Mutational analysis of a minibinder against a Chloroflexota hydrogenase maturation protease

The site on this Chloroflexota hydrogenase maturation protease poses a mixed chemical problem. It is formed mostly by loops, where leucines, a tryptophan and glycines lie among polar and charged residues, so a binder must cover greasy surface without stranding the charges nearby. All structures and binding effects described here, however plausible, are computed rather than measured.

Target sequence: MSFAYHKEEKAQKPADIKKIVILGVGNLLLKDEGVGIHVLRALKDAPLPTDVDLELIDGGTSPNVFYLLEGADKLIIIDAVAGGSDPGSIYRFRANDIAVESKHIFSIHQIGLLEGLKMMEHMESKRKDVVIIGVEPKEIGWGLELSSDLQQKIPQIVEVVLQGITEEARKC

Starting 72-residue binder: PFRLSPRLRETIKRVLGYQIDDDDDGEVDIDFDALAAAVKKGKSRPLSYMIAYEQGDDEEFLRRLVEALRRA

In silico complex, binder last:
């Protein structure tokens, strides 16, 4: 019986491997508000790069996932963002860009998450590479299914996330 | 009967106003018609961030919960 092989990854933490966390947030019970979770589920079935320490986290609606981000070099957050574009539009921006965009397009949960990230950077004395991938919702209401518009966009959103995993931060 | 995460149990009790017996902390029987009635009686639609769930929550329960919430 191979009991030693449950869940734990191989000890793949040489000092040079980047740790990347992909955090899906949102409410799975509210149709398109759950798009971050649906993308995360699709990623689990996708071929993922093996040259990084990659962790996929379902953050749900919880504001207290910050301890799970400890030690991450890069964070990719997937969430619904009501930016005023056509349904299924994909936004990509860094955490610092939020101050330029009005806070009215973000929920209280999103604002709290971003404030927690700023605090974590301060406490760790190290800047994390934080990318937010937002998806414009169409239908919000009780339901586990995405709107057809967003469902059709899942492969494209997954591709954007995968590009974010392999994209180097040019500032170094 | 369903096994519910602590956060989901608390959400059902406090946000949706449905009584759950605290003595049986692992499994609960949910009358989804009564749940929908409790939500409707509350007069307020729960905001999305008030409904919390955890990874590993029973997906069949979540489906039944959503159906009940739709009816409310």
């Amino acid at each position: 019986m191979s009991f030693a092989y449950h869940k734990e990854e191989k000890a793949q933490k040489p000092a040079d491997i980047k740790k990347i966390v992909i955090l899906g947030v949102g409410n799975l019970l509210l149709k398109d508000e759950g798009v971050g979770i649906h993308v995360l589920r699709a990623l689990k079935d996708a071929p993922l790069p093996t040259d990084v320490d990659l962790e996929l986290i379902d953050g749900g609606t919880s504001p207290n996932v910050f301890y799970l981000l400890e030690g991450a070099d890069k964070l990719i957050i997937i969430d619904a963002v009501a930016g005023g574009s056509d349904p299924g539009s994909i936004y990509r921006f860094r955490a610092n860009d939020i101050a330029v965009e009005s806070k009215h397009i973000f929920s209280i949960h999103q604002i709290g998450l971003l404030e927690g990230l700023k605090m974590m950077e301060h406490m760790e004395s190290k800047r994390k590479d934080v990318v937010i991938i937002g998806v414009e919702p169409k239908e919000i209401g009780w339901g586990l299914e995405l709107s057809s518009d967003l469902q059709q966009k899942i492969p494209q959103i997954v591709e954007v996330v995968l590009q974010g995993i392999t994209e180097e931060a040019r500032k170094c | 009967p369903f096994r519910l995460s602590p956060r989901l149990r608390e959400t059902i009790k406090r946000v949706l106003g449905y009584q759950i017996d605290d003595d049986d902390d692992g499994e609960v029987d949910i009358d989804f018609d009564a749940l929908a009635a409790a939500v409707k009686k509350g007069k307020s639609r729960p905001l999305s961030y008030m409904i919390a769930y955890e990874q590993g929550d029973d997906e069949e329960f979540l489906r039944r919960l959503v159906e009940a919430l739709r009816r409310a």

At the outset, the binder's third helix meets the target's Asn27, Asp58 and Thr61, while its fourth lies against the target's Leu29 and Trp142 to Leu144. Each variant is built on, and compared with, the best design so far, called the current lead. Mutations always refer to the binder.

The first variant is p.Ile30Val+p.Ser48Ala. Loop residue Ile30 has no lasting target contact, while Ser48, in helix 3, touches the target's Leu30 and forms a backbone hydrogen bond with its Asn27. In silico, affinity improves, and the variant becomes the current lead. The binder shifts, placing Ala48 against the target's Trp142 and Tyr49 against its Asn27 and Thr61. A methyl group may suit the indole ring, but neither mutation is tested alone.

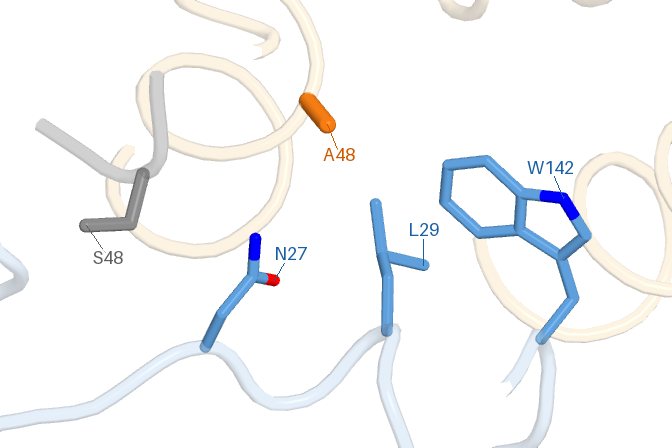
p.Ser48Ala near target Asn27, Leu29 and Trp142, with the old binder overlaid on the new pose, the old side chain gray, the new orange and target residues blue. The close-ups each come from a single predicted structure, whose polar contacts are dashed; some don't hold up in repeat predictions, and the text doesn't count them.

p.Tyr49Glu replaces a helix 3 tyrosine that contacts the target's Asn27, Thr61 and His109 and hydrogen-bonds to its Glu33. The variant is predicted to bind more strongly and is carried forward. Glu49 rests against the target's Thr61 and hydrogen-bonds to it, which may outweigh the like charge of target Glu33 nearby.

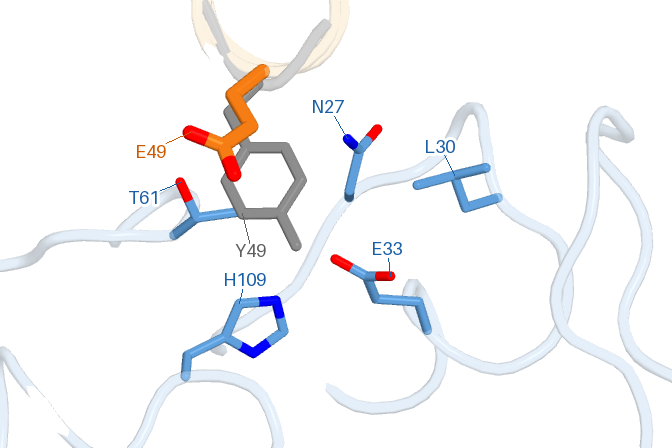
p.Tyr49Glu with target Asn27, Leu30, Glu33, Thr61 and His109.

In p.Arg45Ser+p.Glu49Lys, the mutations remove a loop arginine salt-bridged to the target's Glu33 and the glutamate bonded to its Thr61. On this prediction, the pair would weaken binding. Ser45 finds no stable partner, and Lys49 only grazes the target's Asn27 and Thr61. Either lost polar interaction could be responsible.

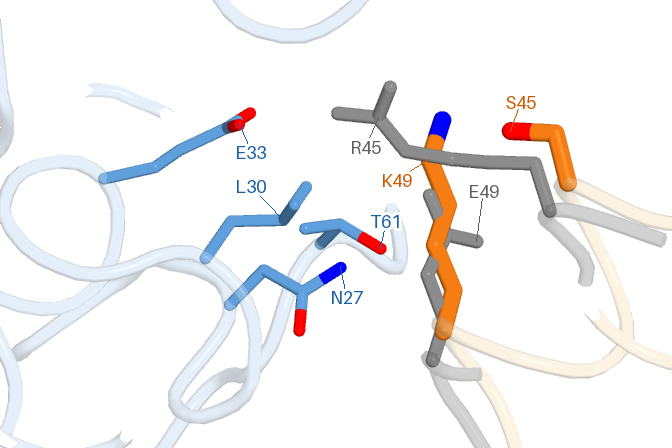
p.Arg45Ser+p.Glu49Lys with target Asn27, Leu30, Glu33 and Thr61.

p.Glu59Ala trims a helix 4 glutamate that pairs with the target's Arg41 in the starting design but now only brushes its Leu144. Against the target, this makes for a far worse predicted binder. No reliable pose emerges, and so marginal a contact does not explain the loss.

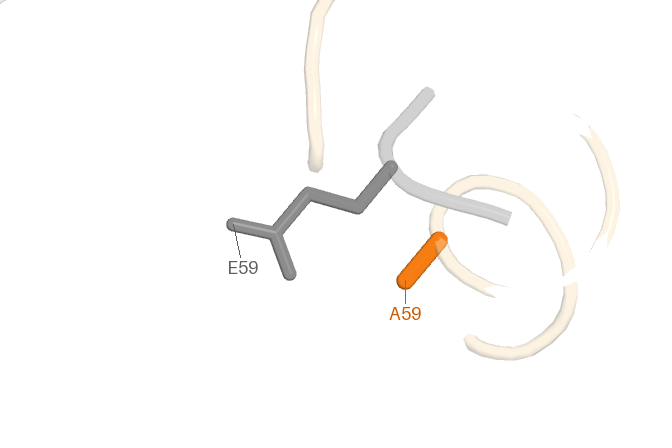
p.Glu59Ala, with no target residue near enough to draw.

p.Glu59Lys reverses the charge at the same peripheral position. This variant is dropped, as it is predicted to bind far worse. Lys59 holds no target contact, and the binder moves, pulling Ala48 off the target's Trp142 and Ala52 off its Leu29. Both replacements remove a negative charge, which may matter for longer-range electrostatics or the binder's own fold.

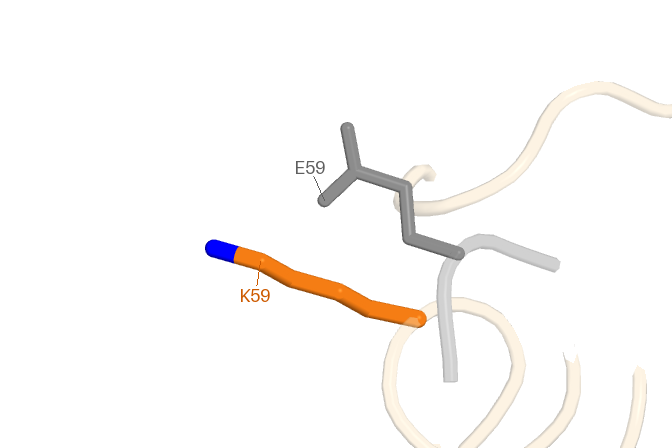
p.Glu59Lys, with no target residue in drawing range.

p.Val66Arg alters a helix 4 valine seated on the target's Gly143 and Leu144. In silico, affinity falls steeply. Arg66 reaches only the leucine, the pose changes, and binder Glu49 loses its hydrogen bond to target Thr61. A long, charged side chain presumably fits poorly where a compact nonpolar one lies close to the target backbone.

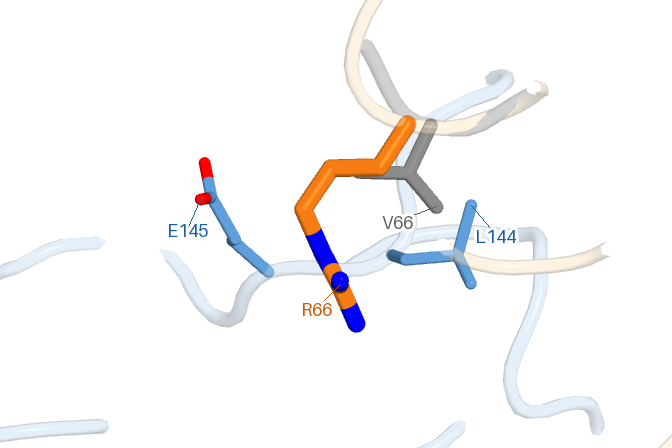
p.Val66Arg with target Leu144 and Glu145, the old binder overlaid on the new pose.

p.Tyr53Asn+p.Leu69Met changes a helix 3 tyrosine lying across the target's Asp58, Gly59 and Gly60, and a helix 4 leucine touching its Trp142. The variant is expected to bind less strongly. Met69 still meets the tryptophan. Asn53 covers only Gly60 of that stretch and hydrogen-bonds to target Thr61, while binder Glu49 loses its own bond there. Reduced coverage may contribute, but this pair cannot apportion the effect.

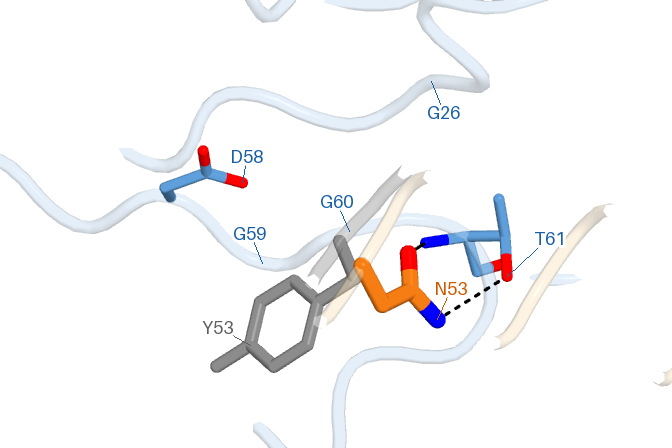
p.Tyr53Asn with target Asp58, Gly59, Gly60 and Thr61.

p.Ile20Phe+p.Glu49Tyr combines a change at a noncontacting loop position with reversion of the glutamate that bonds to target Thr61. On this prediction, binding would be weaker. Phe20 stays clear of the target, while Tyr49 regains its earlier contacts and adds a hydrogen bond to target His109. Although Phe20 may play a part, the result agrees with the earlier preference for glutamate over the more widely contacting tyrosine.

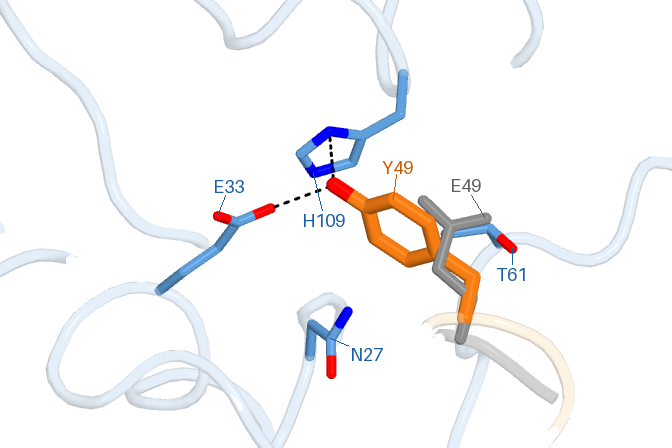
p.Glu49Tyr with target Asn27, Glu33, Thr61 and His109.

p.Asp57Gln neutralizes a loop aspartate that forms a salt bridge with the target's Arg41. Predicted binding is essentially unchanged, and the current lead stands. Gln57 scarcely reaches the arginine, suggesting that this ion pair adds little, perhaps because water competes for both charges.

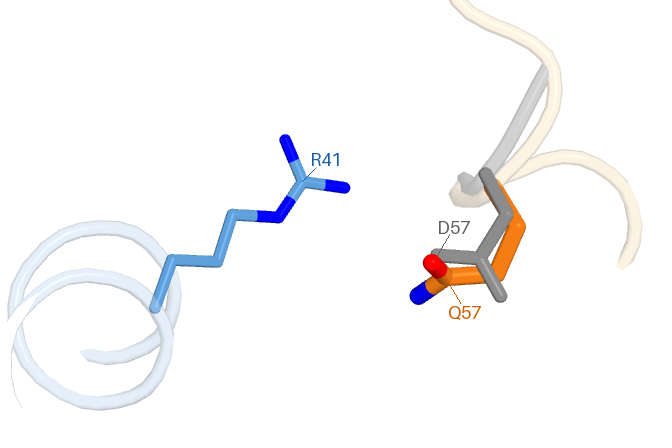
p.Asp57Gln with target Arg41.

p.Leu69Met now appears alone, replacing the leucine against the target's Trp142. The variant is dropped, with weaker predicted binding. Met69 keeps that contact, so the cause is unclear, though branched leucine may fit the ring better than flexible methionine. This mutation could thus account for the decline seen alongside p.Tyr53Asn.

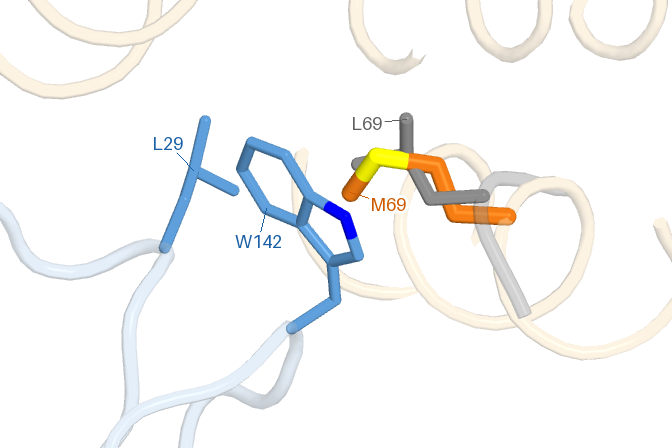
p.Leu69Met with target Leu29 and Trp142.

p.Gly56Arg adds a side chain to a loop residue whose backbone hydrogen-bonds to the target's Arg41. In silico, affinity rises, making this the current lead. Arg56 keeps that bond and lies against the target's Asp58, forming a salt bridge that likely explains the gain. Elsewhere, binder Arg70 pairs with target Glu145, while binder Asp57 releases target Arg41.

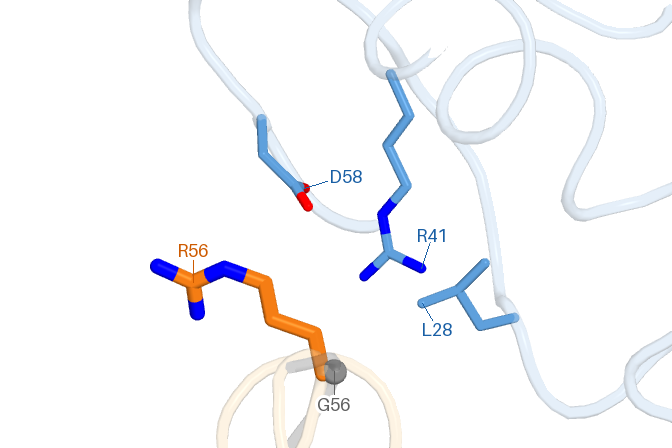
p.Gly56Arg with target Leu28, Arg41 and Asp58.

p.Leu62Phe enlarges a helix 4 leucine that sits against the target's Leu29 and Leu144. The variant is predicted to bind much less strongly. Phe62 additionally reaches target Leu28, but binder Val66 loses contact with target Gly143, and binder Arg70 no longer rests on target Trp142. The rigid ring may prop the helix away from the surface.

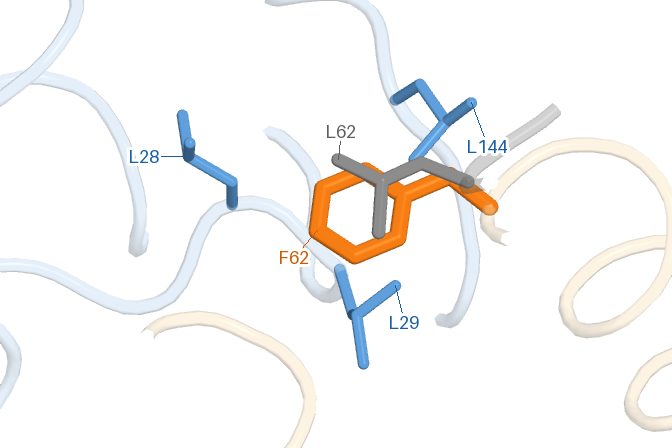
p.Leu62Phe with target Leu28, Leu29 and Leu144.

p.Val15Ala+p.Ala37Asp alters residues in helices 1 and 2, neither in regular contact with the target. On this prediction, binding would be about the same, and the pair is not retained. Both new residues also stay off the interface, consistent with the neutral result.

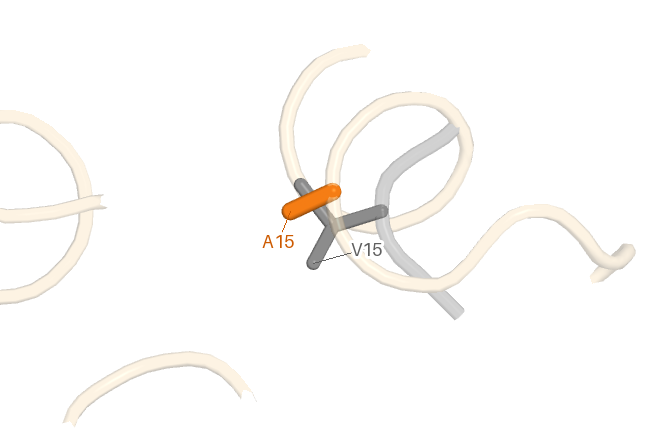
p.Val15Ala, with no target residue close enough to show.

p.Asp29Val+p.Pro46Ala changes a loop aspartate and a helix 3 proline, also without stable target contacts. The pair makes for a better predicted binder and becomes the current lead. Neither new residue engages the target, so contacts offer no explanation. An effect on the binder's conformation is possible, but it cannot be assigned to either mutation.

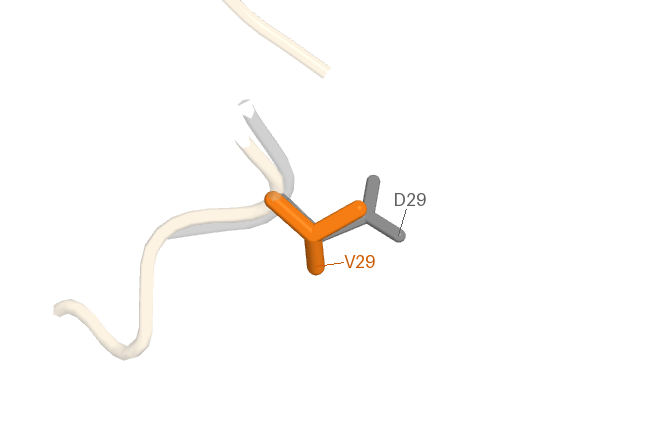
p.Asp29Val, with no target residue near enough to show.

p.Ile20Leu exchanges a noncontacting loop isoleucine for its isomer. The prediction is no gain and no loss, leaving the current lead in place. Leu20 likewise makes no lasting contact, and such a conservative swap probably disturbs little.

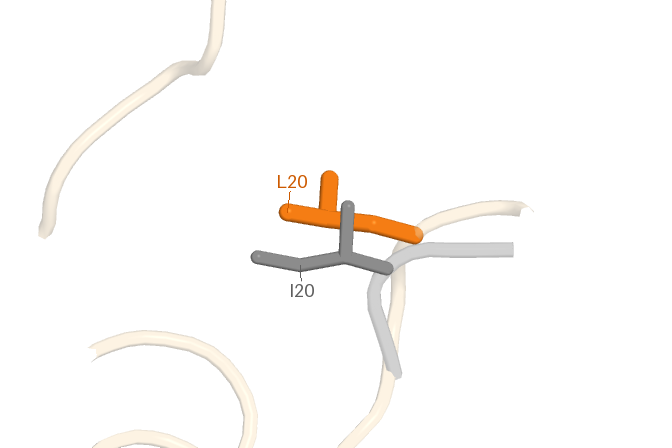
p.Ile20Leu, with no target residue within drawing distance.

p.Ala52Ser+p.Arg70Gln changes a helix 3 alanine touching the target's Leu29, and a helix 4 arginine that lies on its Trp142 and bonds to that residue's backbone, near the like charge of target Lys31. In silico, affinity is on par with the current lead, which is kept. Ser52 adds hydrogen bonds to the target's Asn27 and Leu28 backbone, and Gln70 preserves both tryptophan interactions without the charge. The new bonds may merely repay the cost of shedding water, or the mutations may offset each other.

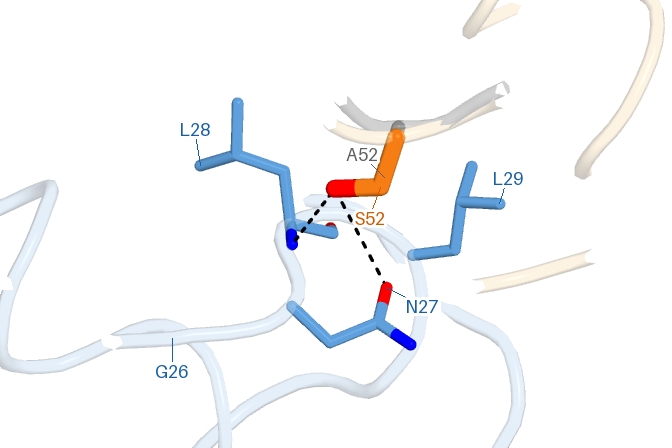
p.Ala52Ser with target Gly26, Asn27, Leu28 and Leu29.

p.Leu62Gly+p.Arg70Ile replaces the leucine between the target's Leu29 and Leu144 and the arginine on its Trp142. The variant is expected to bind far less strongly. Both new residues make only glancing contact, the bond to the tryptophan backbone disappears, and binder Leu65 leaves target Leu29. Lost packing and glycine's tendency to loosen helices are plausible causes, though the two mutations are not separated.

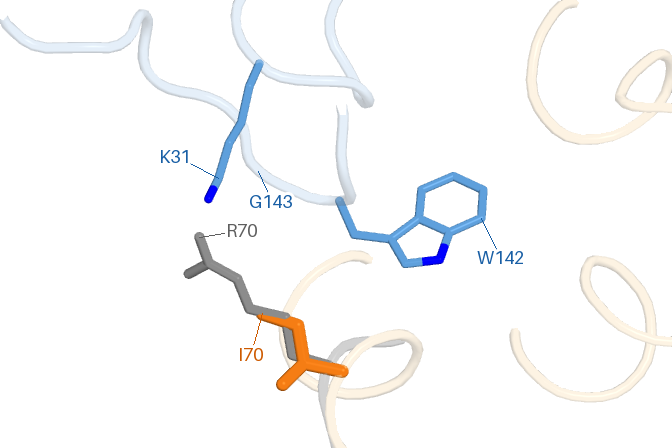
p.Arg70Ile with target Lys31, Trp142 and Gly143.

The best design overall carries p.Asp29Val+p.Ile30Val+p.Pro46Ala+p.Ser48Ala+p.Tyr49Glu+p.Gly56Arg. It is predicted to bind far better than the starting design, with a confidently modelled interface.

Final sequence: PFRLSPRLRETIKRVLGYQIDDDDDGEVVVDFDALAAAVKKGKSRALAEMIAYEQRDDEEFLRRLVEALRRA

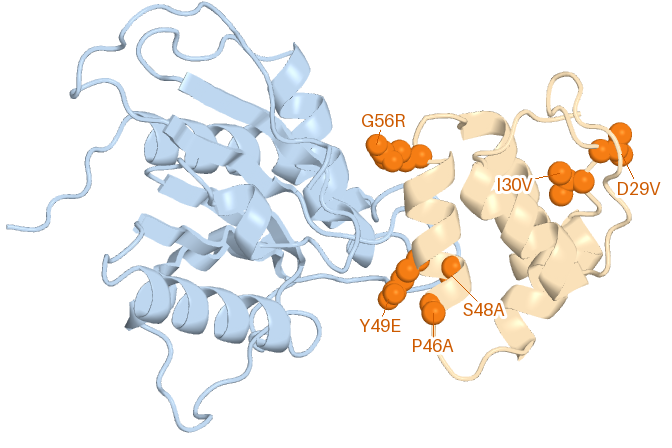
The final complex, with the target pale blue, the binder pale orange and side chains that differ from the start as orange spheres.

For this target, the predictions favor a closely fitted nonpolar core. Binder Leu62 and Val66 cover the target's Leu29, Gly143 and Leu144, supported by Ile51, Ala52 and Leu65, while binder Val39, Lys40, Ala48 and Leu69 surround target Trp142. Position 62 appears to need a medium-sized aliphatic side chain, 66 a compact nonpolar one, and 69 leucine rather than methionine. At 70, arginine and glutamine both reach the tryptophan backbone.

Around this core, the predictions favor binder Glu49 for target Thr61 and binder Arg56 for target Asp58, and they call for keeping binder Glu59 despite its minimal contact. Binder Arg45, paired with target Glu33, and binder Tyr53, over the target's glycines, are prudent to keep, although neither is tested alone. The changes to avoid are an aromatic ring at 62, a bulky charge at 66, loss of the acid at 59, and stripping 62 and 70 of their contacts together.